A nanobody against the mite allergen Gly d 2.02

The surface that this nanobody covers on Gly d 2.02, a group 2 allergen of Glycyphagus domesticus, is made of two loops and a neighbouring stretch of strand. It offers isoleucine, proline and valine side chains alongside exposed backbone groups, with several charged residues nearby. All structures and effects described here come from computational prediction, not measurement, and real binding may differ.

The target sequence is GKMKFKDCGKGEVTELDITDCSGDFCVIHRGKPLTLEAKFAANQDTTKATIKVLAKVAGTPIQVPGLETDGCKFVKCPIKKGDPIDFKYTTTVPAILPKVKAEVTAELVGDHGVLACGRFGRQVE

The starting nanobody is QVQLQESGGGLVQAGGSLRVSCAASGRTSRIYMIAWFRQAPGKEREFLAAMNRYGLISYGDSVRGRFTISRDYAKNSVDLQLDGLRPEDTAVYYCAALVLVDPDDEGELDPYWGQGTQVTVSS

Structure prediction before any mutation:
């Protein structure tokens, strides 16, 4: 469902939806599928879109391992400035993760900088 | 209560190999995860690889296929084998540990960082 999130870009993301989540809290389960959907308008022309996901665990930023980073597998590249983007990313929650509460920063980066960025809280189980 | 010491850095020509090691001391039985990072001048710290206490491994995309994380039981270390080195791999390589506050509960972890080891790749 729709999630509350903190903007870490320039307000590009208008909606964030995550499987089996709503509001400002979400429990995610190791080894289970997760779909994240973000809607935004492209702020640049870009030939690529790189997915970066960081989890802050007990104050320590940890890049979430095992996730696909090529965003062009989920949206058509090249992207033109002004294009409406419905970025739908499906992944399996990595089993390597500890069972902790984490702040996740998810961003999509193009040739000329951040395309979209959102920050939200998670409980890993 | 965990201390980490990296070793094995140095100067190598492009195409060469190095093995960096992360030796842990102190309450090492509480380590949940050891991870390797690197930081080049003027850049943010980059994740390379991690191994948890159950032996599960993950790699960063930029180094997948070139770097290999492993446990060396004889040295009691977590090592990162760096193959096919390029000048852009020049950086300080750091290990980090996430350590259980309660040995029976993964819900609370303390981070520890090593001092780093320099890897320099010449063209």
């Amino acid at each position: 469902g729709k999630m509350k999130f903190k903007d870490c870009g320039k307000g590009e993301v208008t909606e964030l939806d995550i499987t089996d989540c709503s509001g400002d809290f979400c429990v995610i389960h190791r080894g289970k599928p997760l779909t994240l959907e973000a809607k935004f308008a492209a702020n640049q022309d870009t030939t690529k879109a790189t997915i970066k996901v960081l989890a802050k665990v007990a104050g320590t930023p940890i890049q979430v391992p095992g996730l696909e980073t090529d965003g062009c597998k989920f949206v058509k590249c090249p992207i033109k400035k002004g294009d409406p983007i419905d970025f739908k990313y499906t992944t399996t929650v990595p089993a390597i993760l500890p069972k902790v509460k984490a702040e996740v920063t998810a961003e999509l980066v193009g040739d000329h900088g951040v395309l979209a960025c959102g920050r939200f809280g998670r409980q890993v189980e | 209560q965990v201390q980490l010491q990296e070793s094995g850095g140095g100067l190598v020509q492009a195409g060469g190999s190095l093995r960096v090691s992360c030796a842990a001391s102190g309450r090492t039985s509480r380590i949940y995860m050891i991870a390797w990072f690197r930081q080049a001048p003027g850049k943010e710290r980059e994740f390379l690889a991690a191994m948890n206490r159950y032996g599960l491994i993950s790699y960063g995309d930029s180094v997948r296929g070139r770097f290999t994380i492993s446990r060396d039981y004889a040295k009691n270390s977590v090592d990162l084998q760096l193959d096919g080195l390029r000048p852009e791999d020049t950086a300080v390589y750091y290990c980090a540990a996430l350590v259980l506050v309660d040995p029976d509960d993964e819900g609370e972890l303390d981070p520890y960082w090593g001092q780093g080891t320099q890897v320099t790749v010449s063209s």

Numbering runs sequentially along each chain and follows no antibody scheme. At the outset, binder residues Y32 and M33 in CDR1 and N52 and L56 in CDR2 gather around target I96. CDR3 reaches target T60, I62, P98 and V100, while the binder's framework residue F47 lies against target Q63 and P65. Every edit is made in the binder, on the best design so far, called the parent sequence, which is replaced only when a mutant improves on it.

The mutant G107->L is predicted to underperform the parent sequence. This CDR3 glycine only grazes target K99 and V100, and with leucine the binder has no reliably modelled position on the target. So slight an original contact does not explain the loss.

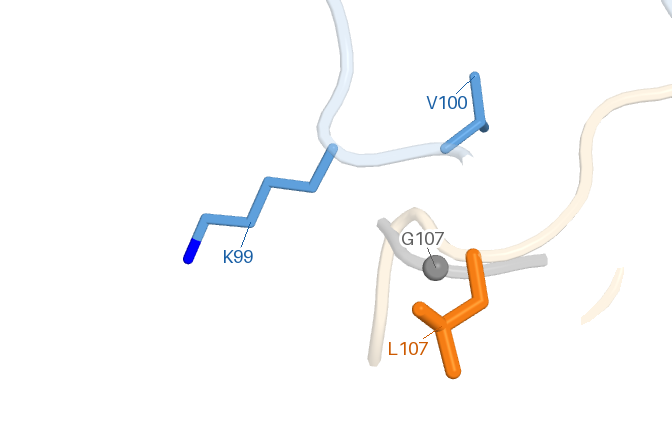
G107->L beside target K99 and V100, with the old side chain in gray, the new one in orange and the target's residues in blue. Only one of the repeated predictions is pictured each time, with dashes for its possible hydrogen bonds; the discussion ignores those that don't recur across predictions.

The expected outcome of Y32->T + Y59->D is a large loss of binding, with no dependable complex. Binder Y32 hydrogen bonds to the backbone of target I96 and L97 and rests against L97 and P98, whereas binder Y59 in CDR2 merely brushes target G66. Threonine is probably too short to do the work of Y32, although the two edits cannot be separated.

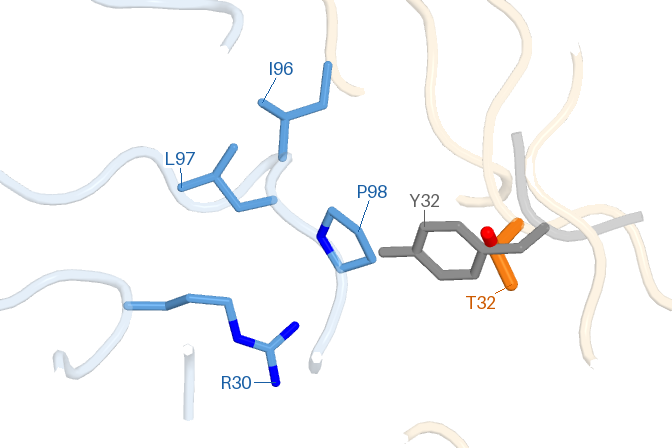
Y32->T with target R30, I96, L97 and P98.

Following N52->Q, modelled binding is greatly reduced. The asparagine lies against target I96 and hydrogen bonds to its backbone. Glutamine offers the same amide one carbon farther out, yet no convincing complex forms, which suggests that this bond depends on exact reach.

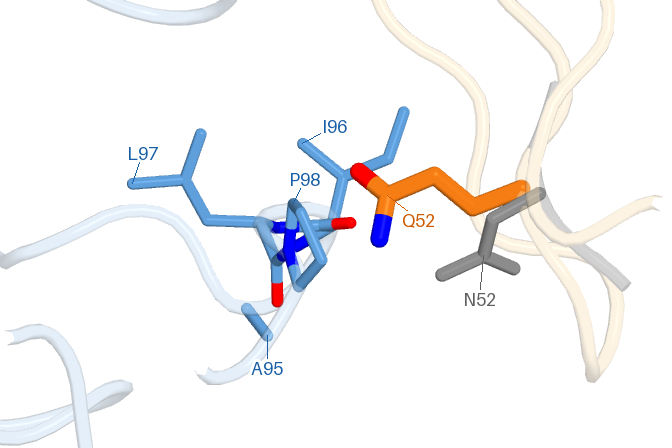
N52->Q laid onto the parent's pose, beside target A95 to P98.

For predicted binding, M33->G + N52->T is harmful, and the binder's placement becomes uncertain. Both original residues touch target I96. Glycine removes one side chain and threonine shortens the other, so either may leave that isoleucine and its backbone poorly held.

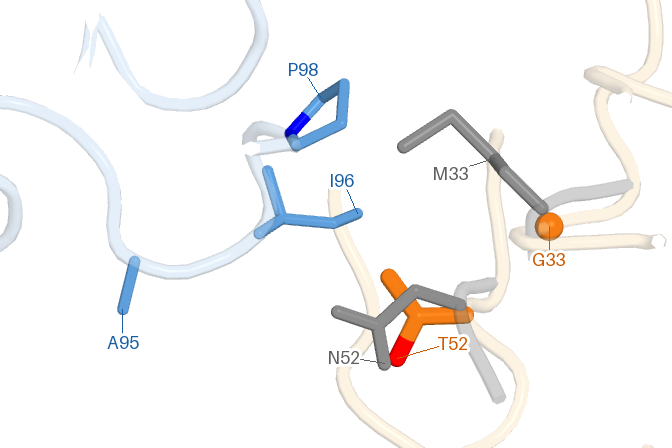
M33->G + N52->T laid onto the parent's pose, near target A95, I96 and P98.

Under S58->L + L109->H, computed affinity goes down sharply, and no credible arrangement remains. Binder S58 in CDR2 touches target P65 and hydrogen bonds to the backbone of G66, while binder L109 in CDR3 covers target P98 and V100. Leucine may crowd the first site, and the more polar histidine may suit the second poorly.

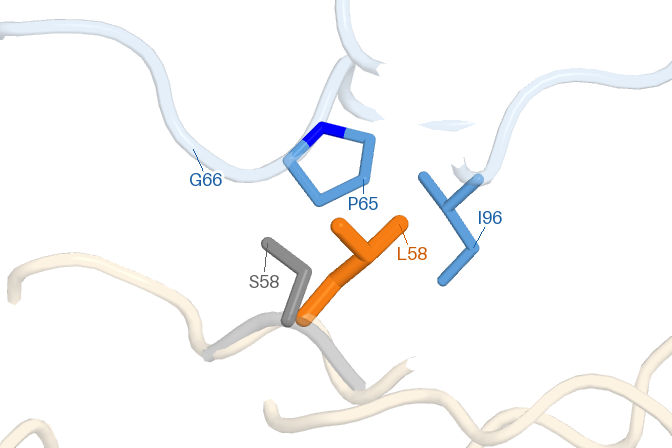
S58->L laid onto the parent's pose, with target P65, G66 and I96.

The mutant L56->E + P111->L is predicted to outperform the parent sequence and takes its place. Glutamate keeps the contacts with target A95 and I96, presumably through its methylene groups. In CDR3, proline reaches only target T60, whereas leucine also reaches I62, a good match for a nonpolar side chain. Elsewhere, binder framework E44 gains a salt bridge to target K52, and binder S58 loses touch with target P65. The wider hydrophobic contact is a plausible cause of the gain, but neither edit is tested alone.

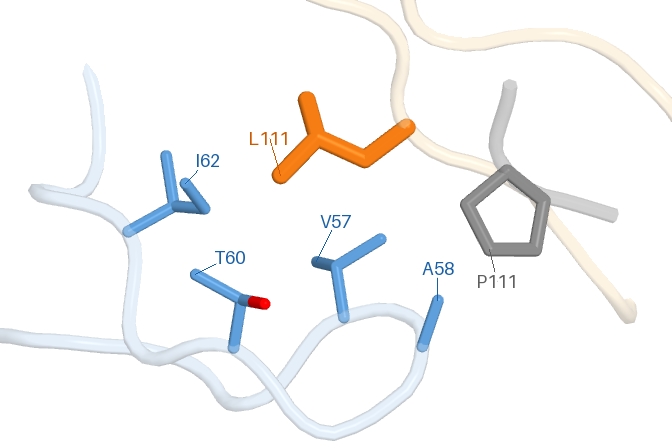
P111->L with target V57, A58, T60 and I62.

The computed outcome of Y32->K + L98->M is a large loss, leaving no trustworthy pose. In the current parent, binder L98 in CDR3 only skims target V57, while Y32 retains its hold on the target loop from I96 to P98. A flexible lysine probably cannot replace the flat ring and its hydroxyl, though methionine may contribute to the loss.

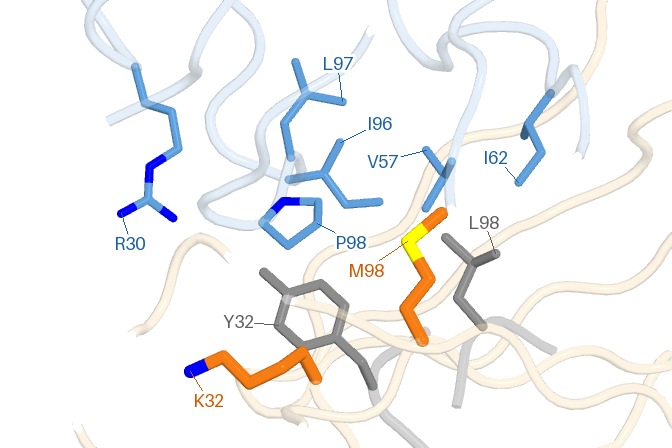
Y32->K + L98->M with target V57, I62 and I96 to P98.

Following G107->A, expected binding is essentially unaltered, and the parent keeps its glycine. Both residues make only glancing contact with target K99 and V100, so the added methyl group appears to find little to do.

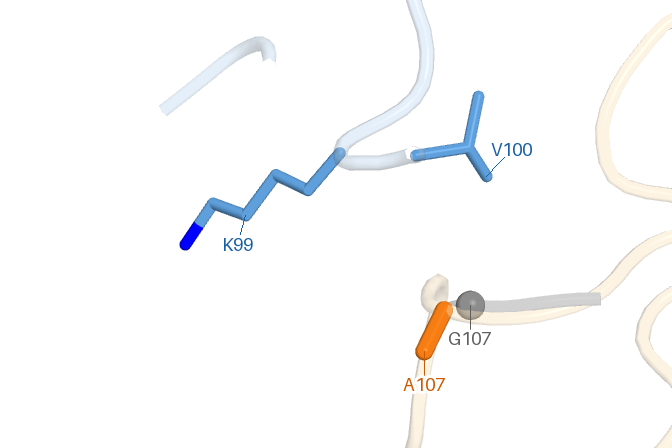
G107->A beside target K99 and V100.

For modelled binding, A50->I + L111->G is very harmful, and the complex is no longer well defined. Glycine gives up the side chain that covers target T60 and I62. Binder A50 in CDR2 scarcely meets target I96, and isoleucine there may add bulk where there is little room.

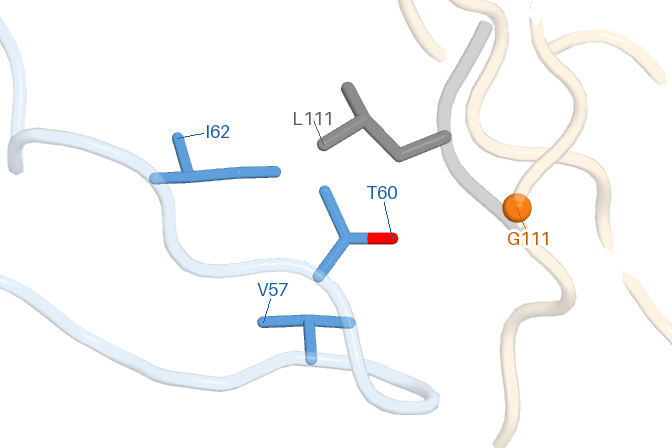
L111->G with target V57, T60 and I62.

Under N52->V + L111->D, predicted affinity falls steeply, with no settled placement of the binder. Valine cannot make asparagine's side-chain hydrogen bond to the backbone of target I96, and aspartate would bring a charge against target I62. Either change could account for the result.

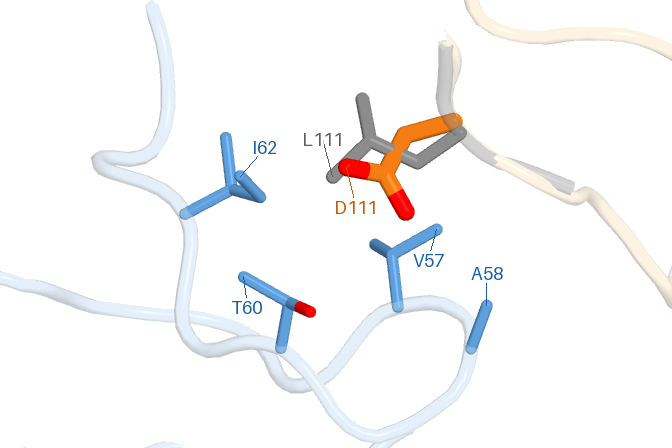
L111->D laid onto the parent's pose, near target V57, T60 and I62.

The mutant Y32->R + D110->L is expected to fall far short of the parent sequence and yields no reliable complex. Binder D110 in CDR3 has only marginal contact with target A58, so suspicion falls on the lost tyrosine, whose replacement would also put a positive charge near target R30. As before, however, Y32 changes together with a second residue.

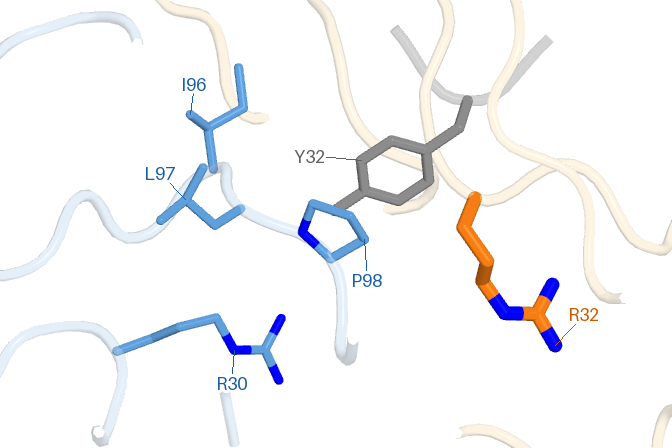
Y32->R with target R30, I96, L97 and P98.

The predicted outcome of S58->A is an improvement, and this mutant becomes the parent sequence. Serine hydrogen bonds to the backbone of target G66 and touches I96. Alanine gives up the bond but lies against both P65 and I96 of the target. A small nonpolar group seems to suit the space between these hydrophobic residues better than a hydroxyl, which must shed water to bind.

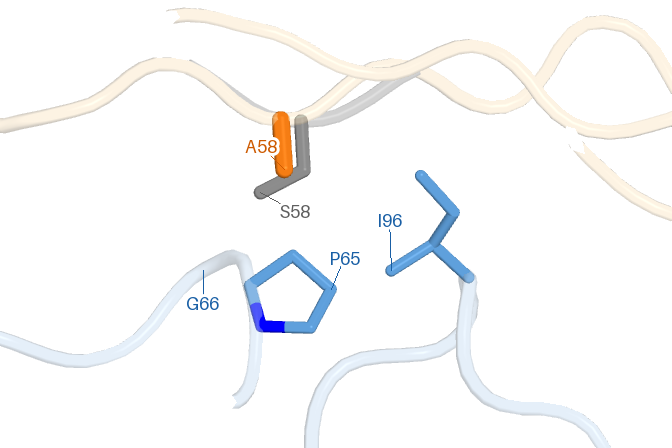
S58->A with target P65, G66 and I96.

Following L111->N, computed binding is greatly reduced. Asparagine gains a hydrogen bond to target T60 but loses leucine's packing against T60 and I62. Binder E106 in CDR3 also loses its salt bridge to target R30 and its contact with K99. This single edit suggests that nonpolar coverage is worth more here than a new polar bond, in keeping with the glycine and aspartate mutants.

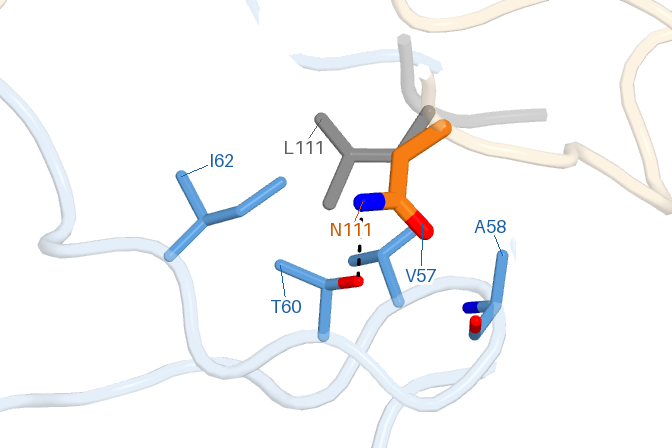
L111->N with target V57, A58, T60 and I62.

For expected binding, L98->F + G107->I is beneficial, and both edits enter the parent sequence. Phenylalanine lies against target V57 and I62, where leucine hardly reached V57. Isoleucine only grazes target V100 and K101, and the backbone hydrogen bond that G107 has by now formed with target K99 disappears, as does the salt bridge from binder E106 to target R30. The ring's broader contact is the likelier source of the gain, although no mutant isolates it.

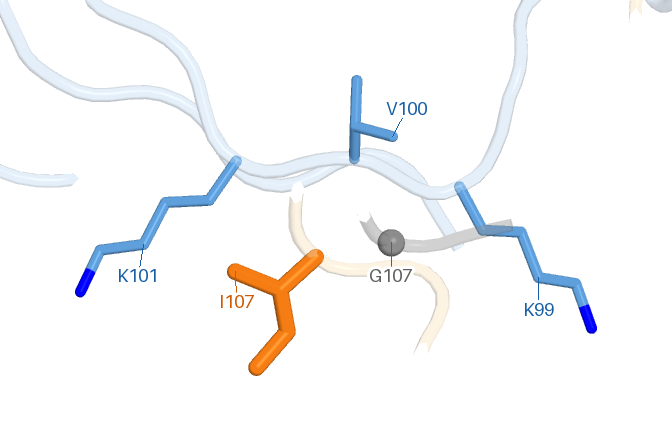
G107->I beside target K99, V100 and K101.

Under E106->T + L109->Y, modelled affinity drops markedly, and the binder cannot be placed with confidence. In the parent, E106 rests against target K99, and L109 against target P98 and V100. Tyrosine may fit the leucine's site poorly, as histidine may have done, but the shorter, uncharged threonine could also matter.

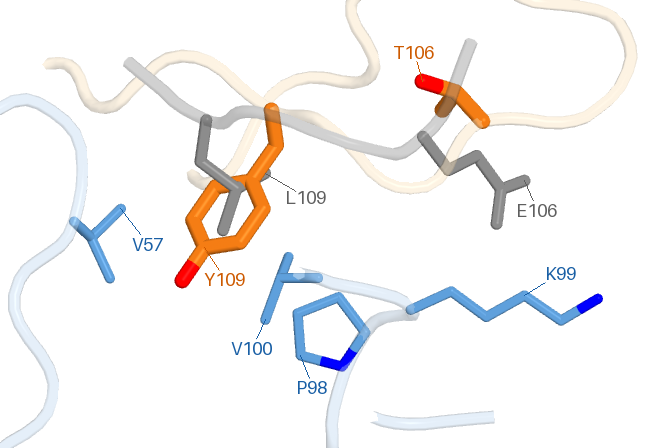
E106->T + L109->Y with target V57, P98, K99 and V100.

The mutant I107->E roughly matches the parent sequence in predicted binding and is not kept. Glutamate, like isoleucine, only brushes target V100 and K101, and it forms no salt bridge with the lysine.

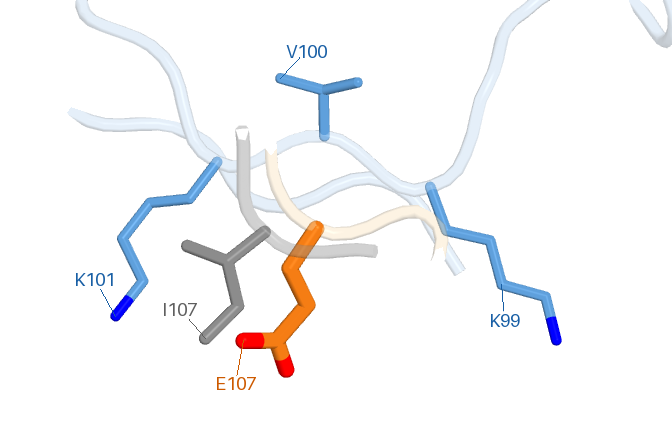
I107->E beside target K99, V100 and K101.

The computed outcome of I107->D is no appreciable change, so isoleucine stays. Aspartate adds faint contacts with target K99 and Q123 to those with V100 and K101, and binder framework D61 comes to rest against target E68. That acidic and hydrophobic side chains fare alike suggests that position 107 lies at the edge of the interface.

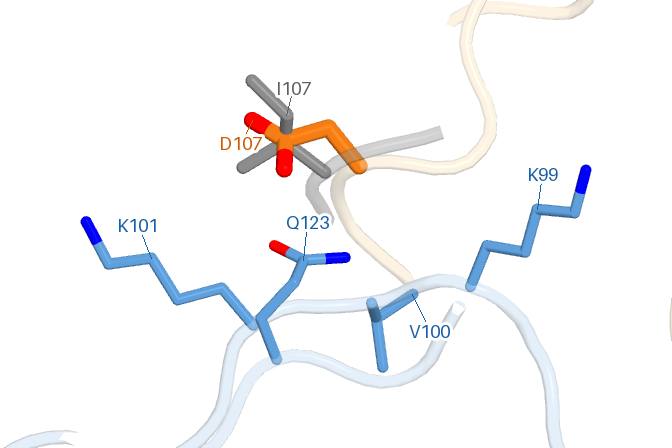
I107->D beside target K99, V100, K101 and Q123.

The best design overall carries L56->E + S58->A + L98->F + G107->I + P111->L. It is predicted to bind far better than the starting nanobody, with moderate confidence in the modelled interface.

Its sequence is QVQLQESGGGLVQAGGSLRVSCAASGRTSRIYMIAWFRQAPGKEREFLAAMNRYGEIAYGDSVRGRFTISRDYAKNSVDLQLDGLRPEDTAVYYCAAFVLVDPDDEIELDLYWGQGTQVTVSS

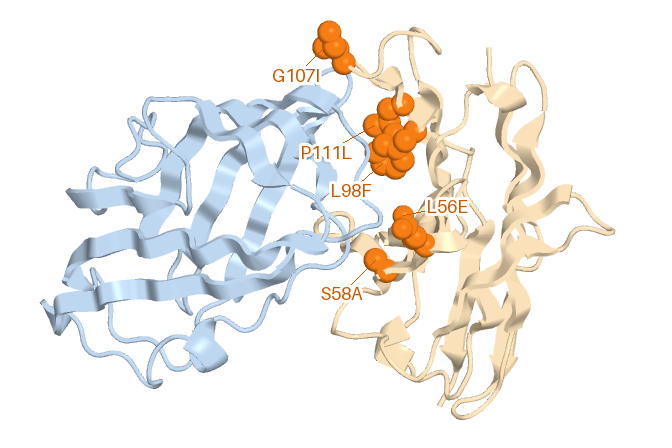
The final complex, with the target in pale blue, the binder in pale orange and the side chains that differ from the start as orange spheres.

The predictions favor a binder that holds two neighbouring parts of this target. On the target loop from A95 to V100, they favor tyrosine at binder position 32 and asparagine at 52 for hydrogen bonds to the backbone, supported by methionine at 33 and leucine at 109. Of these, only N52 is tested by a single edit. Alanine suits binder position 58, between target P65 and I96, while leucine and glutamate make similar contacts from position 56.

On the strand surface formed by target V57, T60 and I62, the predictions favor substantial nonpolar side chains, with phenylalanine at binder position 98 and leucine at 111 joined by framework F37 and W113. Binder E44 adds a salt bridge to target K52. Position 107 accepts several kinds of side chain, although leucine fares worse in the starting design. The changes to avoid are a polar residue or glycine at 111, altered reach at 52 and, on the evidence of paired edits, loss of the tyrosine at 32, added bulk at 50 or 58, and polar rings at 109.